# Antibody variants against the Fe-S cluster assembly protein IscA

Target, the iron-binding protein IscA from Pseudonocardiaceae: MLALTETAAEAISNILETNEMPEGSGLRIAATPNMAEEGLELSVAPNPAADDTVLEGGGAVIFLEPMAASALDDKVLDVERIPENESDGSGDEYRFAITPQSELQG

Starting antibody Fv: VH: EVQLVQSGAEVKKPGESLKISCKGSGYSFTNNSIGWVRQMPGKGLEWMGIINLIFSTKRYSPSFQGQVTISADKSITTAYLQWSSLKASDTAMYYCAREPLGGDTSGFDLWGQGTLVTVSS VL: DIVMTQTPLSSPVTLGQPASISCRSSQSLVSSFGNNYLSWLQQRPGQPPRLLIYEASNRASGVPDRFSGSGAGTDFTLKISRVEAEDVGVYYCMQDYQRPYTFGGGTKVEIK

Computed backbone of the complex, before any changes:
């Protein structure tokens, strides 16, 4: 099951507020038709599609298309803010990263 | 085929307006950002700014803030760079480039062919 | 703004010999993810730029193995193990760590 870092959950919540999305909205992650060529697609959606998996955590809402849910089952979604030399008052920008879940048992 | 195709070369006079385009095809156009890069004749590359097509945010280099407008029309998978009043010093090659917002690759992984803008009296 | 200093300005190389290009940033390009947001671009004569290396050391799709990137923090290197005629052009480093993105001044690789 895809896990979220605390930073990722906060960033997703912030993105949804900045885009003025309705309550119940989420960040949608879907596989492209040819995952090997294009990977995953991100979008902001007002509600999940019929077959989406819904994840909630830390105030964030994520909708996973079935193929994306399978591909991300053992992954962590993390995010980092892109620094700016001078703030212009616009909302923050982010980079997303997907890493393997690691549970170290000696 | 994955590509960015830019509008054709332009010959303009100072004071004229101009809007050049960058059309994406063969991929999910809204799954990334589109940046604009200037190359003055015989010079290096300069980042002008970028538009995020998922979150509809823009950023400009301070050198270009207020000098150009970056925009997009998602319905026709096209980004734009626009001047309200061209100067002779705007004579340059202008490239658009894609920055992926997720996945395995980063940086400007796809470039348009360029649009030569010539501004002379 | 992050200043990118690229050396040499010109690199004439005998065909089949190695070339090495250095790029130094005015501040660290290491993100909280531990990634070095430094790209290498190739611009052949009359062509648009092309991504060669992203995140300091990762080859972009379709880039030959003779191109390799290394370095971290503020010091980065692009190497061409055996220069071929098609490698003639100008090479740029670019930082995509912090807005505004900035480029090195370029290195012209040519066959002597």

The site combines hydrophobic target residues, including Ile15 in a helix and Leu42, Val44 and Phe96 in strands, with a charged region around Glu80, Glu84, Glu93 and Arg95. Numbering runs sequentially along each chain shown. All structures and binding outcomes here are computed rather than measured. Each variant is built on and compared with the best design so far, the incumbent.

1. What does heavy-chain Y27L+N31S+F55Q do? Result: the modelled interaction gets stronger, and this variant becomes the incumbent. Gln55 gives up phenylalanine's packing against target Ile15, Val44 and Phe96 to hydrogen-bond with the target's Tyr94 backbone. Ser31 rests against target Leu42, replacing asparagine's backbone-directed hydrogen bonds, while Leu27 finds no lasting partner. Heavy-chain Ile54 and Lys74 also reach target Ile15 and Asn19, respectively. No single edit can take the credit.

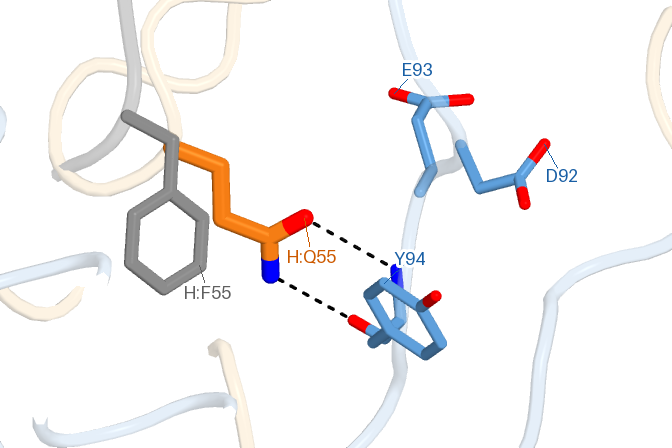
Heavy-chain F55Q near target Asp92, Glu93 and Tyr94, with the old binder overlaid on the new pose (old side chain gray, new orange, target blue). The close-ups each come from a single predicted structure, whose polar contacts are dashed; only those that persist from model to model count as bonds in the text.

2. How does heavy-chain I54T+D104N fare? Result: predicted binding is about the same, so the incumbent stays. Thr54 keeps target Ile15, loses Val44 and bonds through its backbone to Asn19. Asn104 adds hydrogen bonds to the target backbone at Glu38 and Leu40. The polar gains may merely offset the lost hydrophobic packing.

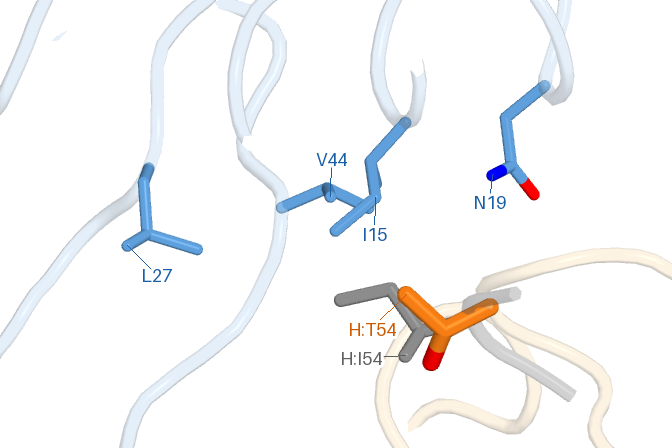
Heavy-chain I54T with target Ile15, Asn19 and Val44.

3. What follows from heavy-chain T57V? Result: the edit is computed to be neutral and is not kept. Valine still lies against target Glu93 but lacks the hydroxyl that bonded to it. That glutamate also loses its salt bridge to heavy-chain Arg59, though a new hydrogen bond from heavy-chain Asn52 may compensate.

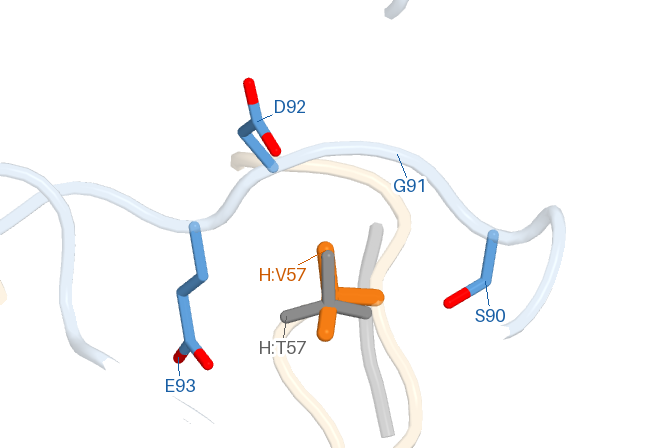
Heavy-chain T57V beside target Ser90 through Glu93.

4. What about heavy-chain Q55I with light-chain S32R+Y97I? Result: the modelled interface deteriorates sharply, and the incumbent stands. Beforehand, Gln55 bonds to the target's Tyr94 backbone, Ser32 grazes target Glu80 and Tyr97 rests on target Pro83. The variant cannot be placed reliably on the target, so its contacts cannot explain the loss.

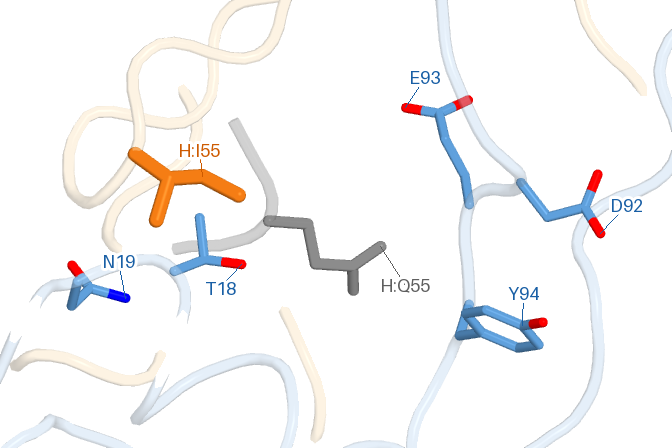
Heavy-chain Q55I, overlaid on the earlier design's pose, near target Asn19, Glu93 and Tyr94.

5. What is the effect of heavy-chain T57K with light-chain S32N? Result: the modelled interaction hardly changes, and neither edit is kept. Lys57 leaves target Glu93 for the adjoining loop residues Ser90, Gly91 and Asp92. Heavy-chain Asn52 again gains a bond to target Glu93 as Arg59 loses its salt bridge. Asn32, like serine, only brushes target Glu80.

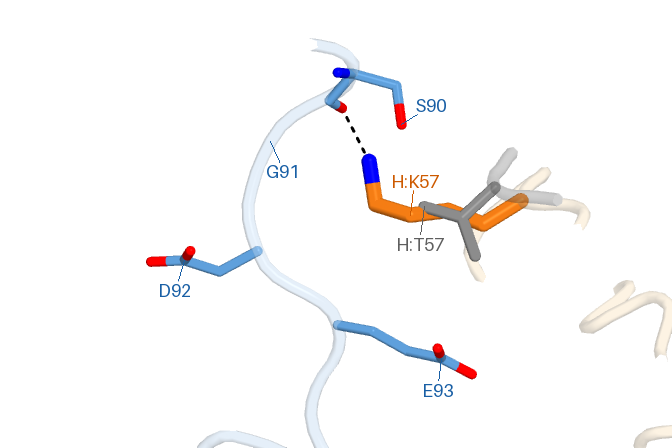
Heavy-chain T57K beside target Ser90 through Glu93.

6. How does heavy-chain L27Y+I54L compare? Result: it is predicted to improve binding greatly and becomes the incumbent. Leu54 keeps target Ile15, exchanges Val44 for Leu42 and Ser43, and bonds through its backbone to Asn19. The restored Tyr27 only skims target Glu41, while new hydrogen bonds elsewhere reach target Glu41, Arg95 and Ile98. Leucine's shape may fit this hydrophobic surface better, but the two edits are not tested separately.

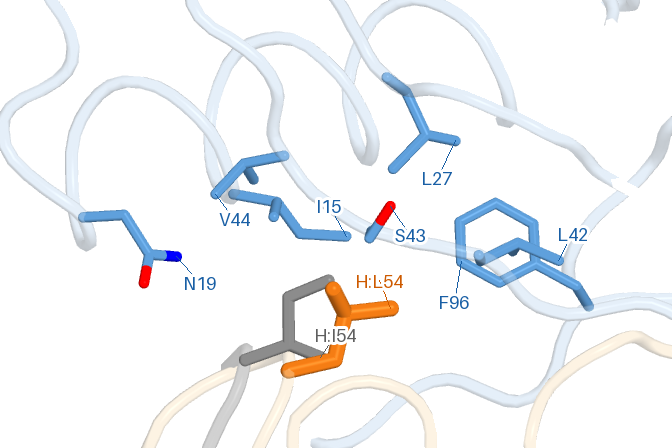
Heavy-chain I54L among target Ile15, Asn19, Leu42, Ser43 and Val44.

7. What does heavy-chain S28T change? Result: predicted binding stays level, and serine remains. A backbone hydrogen bond to target Glu41 gives way to one from threonine's side chain, apparently an even trade.

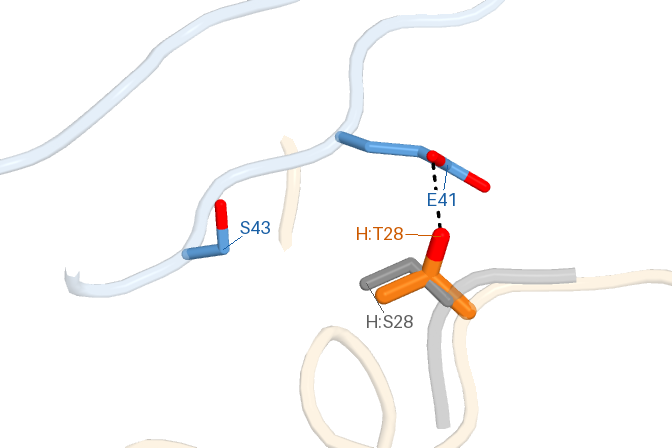
Heavy-chain S28T with target Glu41 and Ser43.

8. What happens with heavy-chain G103K and light-chain S61M? Result: the modelled interaction gets weaker, and both are dropped. Lys103 leans on target Ile98 but loses glycine's backbone hydrogen bond to it, and heavy-chain Asp104 stops packing against target Leu40. Met61 remains peripheral, near target Met35 and Ala36. The heavy-chain loop may need glycine's flexibility, although the pairing leaves the cause uncertain.

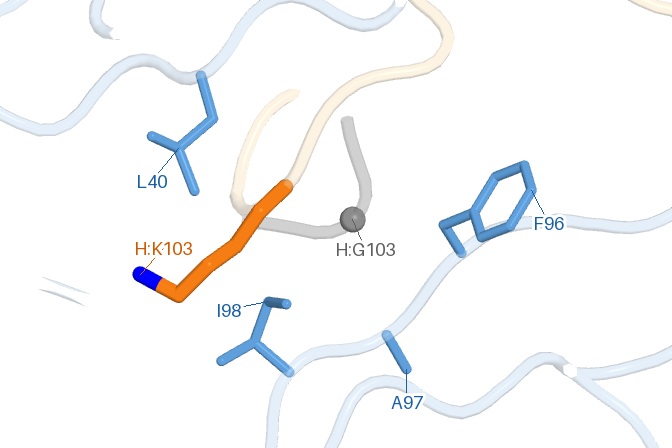
Heavy-chain G103K near target Leu40, Phe96 and Ile98.

9. How does heavy-chain D104Y fare? Result: it is computed to make little difference and is set aside. Tyrosine extends the packing from target Gly39 and Leu40 to Met35 and Ile98, but forfeits aspartate's hydrogen bonds to the target backbone. Heavy-chain Gly103 also loses its bond to target Ile98, so gains and losses plausibly cancel.

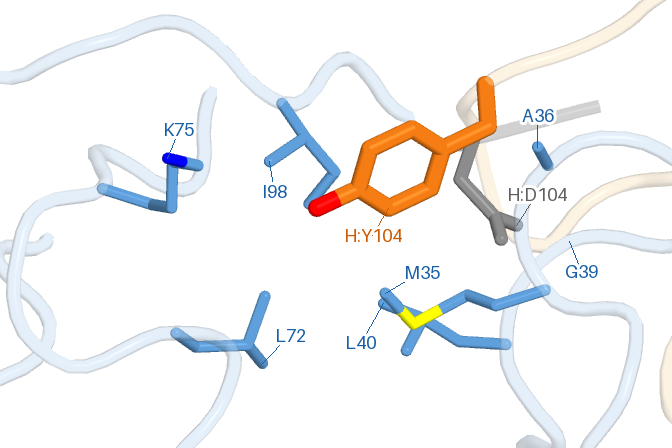
Heavy-chain D104Y with target Met35, Gly39, Leu40 and Ile98.

10. What comes of light-chain S61T? Result: the modelled interface is essentially unchanged, and the incumbent stays. Both residues make only glancing contact with target Ala36 and Glu37, probably too little for an added methyl group to matter.

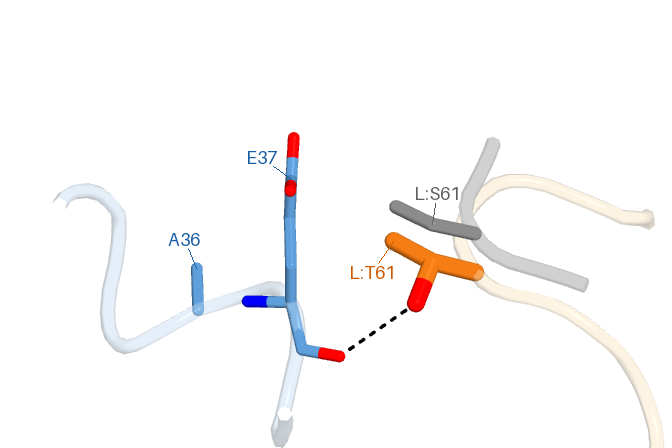
Light-chain S61T near target Ala36 and Glu37.

11. What does heavy-chain G102L do? Result: the modelled interface improves, giving a new incumbent. Glycine scarcely reaches the target, whereas leucine nestles against target Leu42, Phe96 and Ile98, probably filling a hydrophobic gap between strands. Heavy-chain Val2 and Gly26 also engage the target loop around Ala36, although a few contacts lapse, including that of heavy-chain Leu54 with target Ile15.

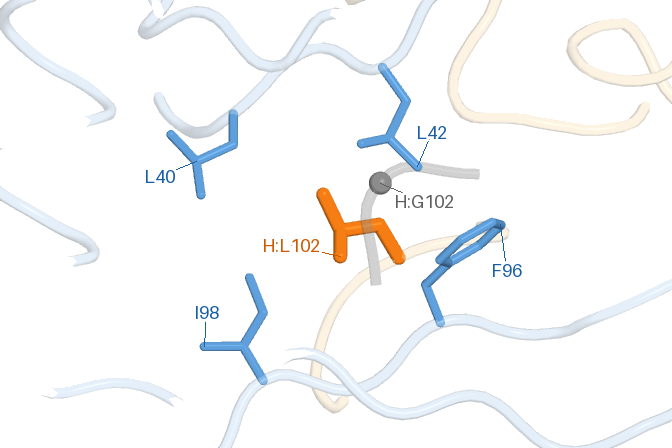
Heavy-chain G102L among target Leu40, Leu42, Phe96 and Ile98.

12. What about light-chain Y37R? Result: predicted binding is about the same, and tyrosine stays. Arginine loses tyrosine's hydrogen bond to target Glu80 and puts a positive charge beside target Arg95. A new backbone bond from light-chain Ser32 to target Glu80 may help, but the contacts do not fully explain this tolerance.

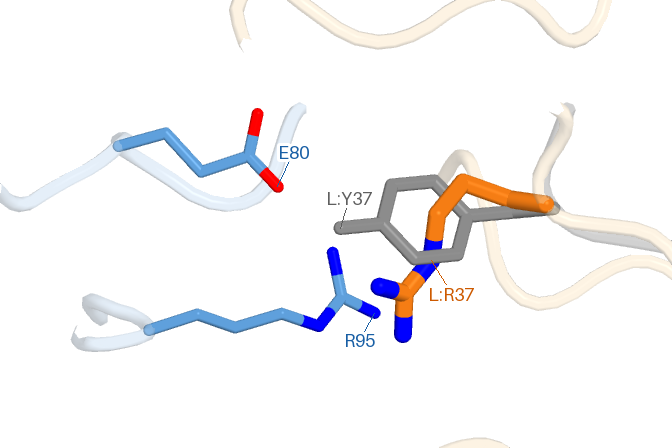
Light-chain Y37R with target Glu80 and Arg95.

13. How does heavy-chain L102I+G103I compare? Result: the pair is computed to be strongly unfavorable and is discarded. The pose shifts: Ile103 takes over the contacts with target Leu42, Phe96 and Ile98, while Ile102 moves to target Thr32, Met35, Gly39 and Leu40. Heavy-chain Val2 and Gly26 let go of target Ala36. Two adjacent beta-branched residues may constrain the binder's loop in a way that extra packing cannot repay.

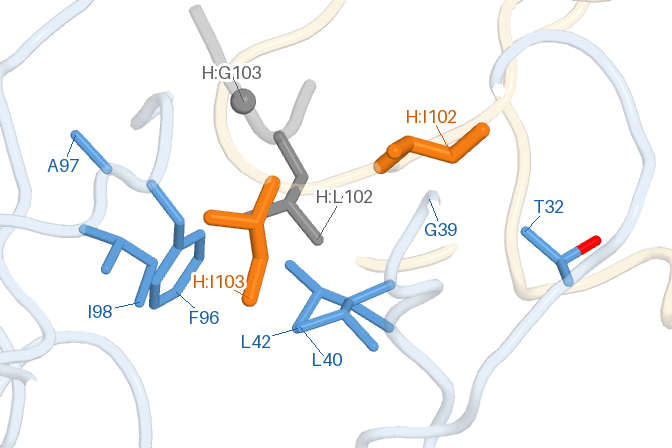
Heavy-chain L102I+G103I with target Thr32, Leu40, Leu42, Phe96 and Ile98.

14. What follows from heavy-chain L102K with light-chain D96E+R99I? Result: the combination is predicted to impair binding, so the incumbent remains. Lys102 loses nearly all of leucine's hydrophobic packing. Ile99 keeps the backbone bonds to target Pro83 and Asn85 but cannot form arginine's salt bridge with target Glu93. Glu96 preserves the backbone bond to target Arg95. The lost packing, the lost salt bridge or both could be responsible.

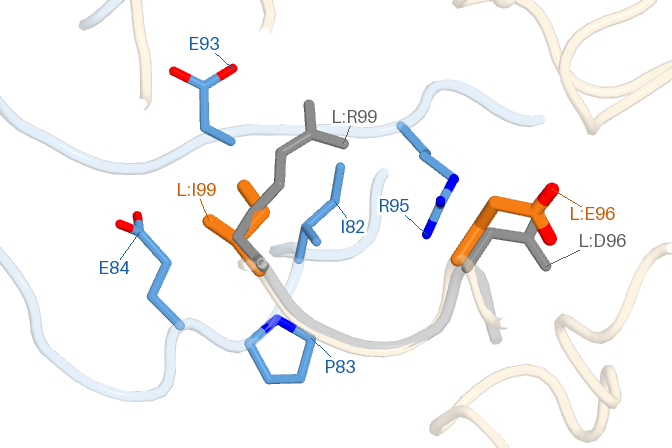
Light-chain D96E+R99I with target Ile82, Pro83, Glu84, Glu93 and Arg95.

15. What is the effect of light-chain F33L? Result: the modelled interaction holds steady, and the edit is not adopted. Leucine still touches target Glu80 but loses the backbone bond to it and the ring's packing against target Asp78 and Val79. Those contacts seem dispensable here.

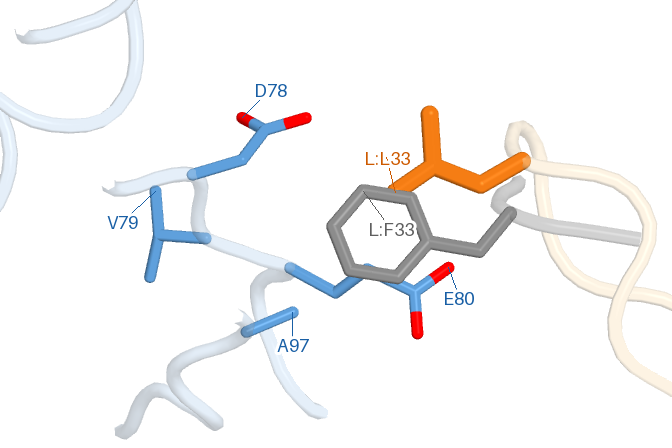
Light-chain F33L beside target Asp78, Val79 and Glu80.

16. What does heavy-chain Q55I do alone? Result: it is computed to be neutral, and glutamine stays. Isoleucine keeps target Ile15 and adds packing against Glu93, while hydrogen bonds to target Asn19, Asp92 and Tyr94 disappear. This tolerance suggests that the light-chain edits contribute to the loss in variant 4, though the incumbent differs.

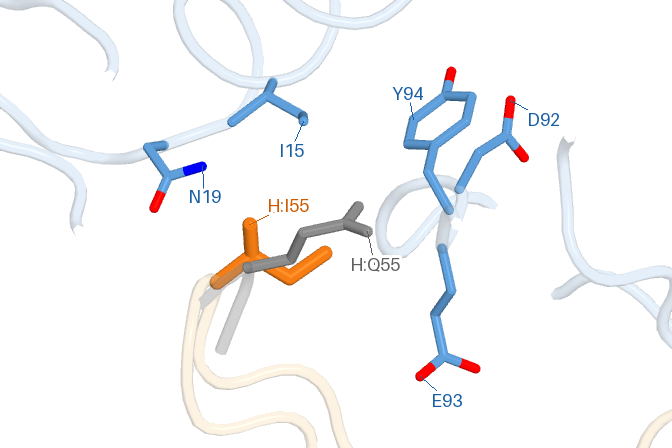
Heavy-chain Q55I with target Ile15, Asn19 and Asp92 through Tyr94.

The best design is variant 11, which carries heavy-chain N31S+I54L+F55Q+G102L and is predicted to bind far better than the start.

Final sequence: VH: EVQLVQSGAEVKKPGESLKISCKGSGYSFTSNSIGWVRQMPGKGLEWMGIINLLQSTKRYSPSFQGQVTISADKSITTAYLQWSSLKASDTAMYYCAREPLLGDTSGFDLWGQGTLVTVSS VL: DIVMTQTPLSSPVTLGQPASISCRSSQSLVSSFGNNYLSWLQQRPGQPPRLLIYEASNRASGVPDRFSGSGAGTDFTLKISRVEAEDVGVYYCMQDYQRPYTFGGGTKVEIK

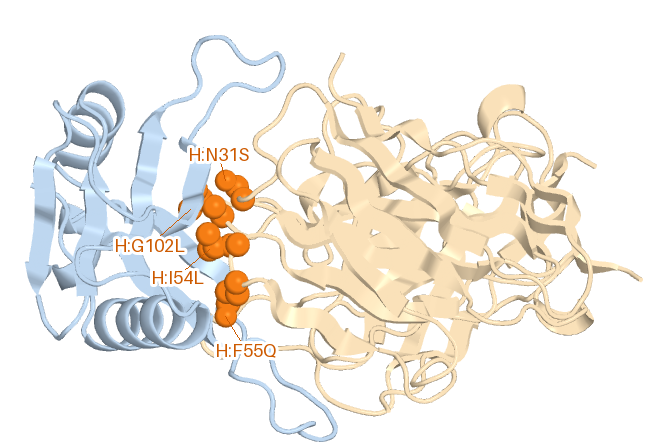
The final complex, with the target pale blue, the binder pale orange and side chains that differ from the start as orange spheres.

Against this target, the predictions favor leucine at heavy-chain 102 and 54, covering target Leu42, Phe96 and their neighbors. The evidence is cleanest at 102, where the edit is tested alone. Heavy-chain Ser31 and Gln55 supply hydrogen bonds to the target backbone, though isoleucine serves about as well at 55.

In the charged region, the favored design keeps complementary partners: heavy-chain Arg59 for target Glu84 and Glu93, light-chain Arg99 for target Glu93, and heavy-chain Glu99 for target Arg95. Their individual worth is not isolated. The edits tried at heavy-chain 28, 57 and 104 and light-chain 33 and 37 bring no predicted gain.

The predictions favor keeping glycine at heavy-chain 103. They disfavor the combinations that put a bulky residue there, pair lysine at heavy-chain 102 with loss of light-chain Arg99, or include light-chain S32R+Y97I.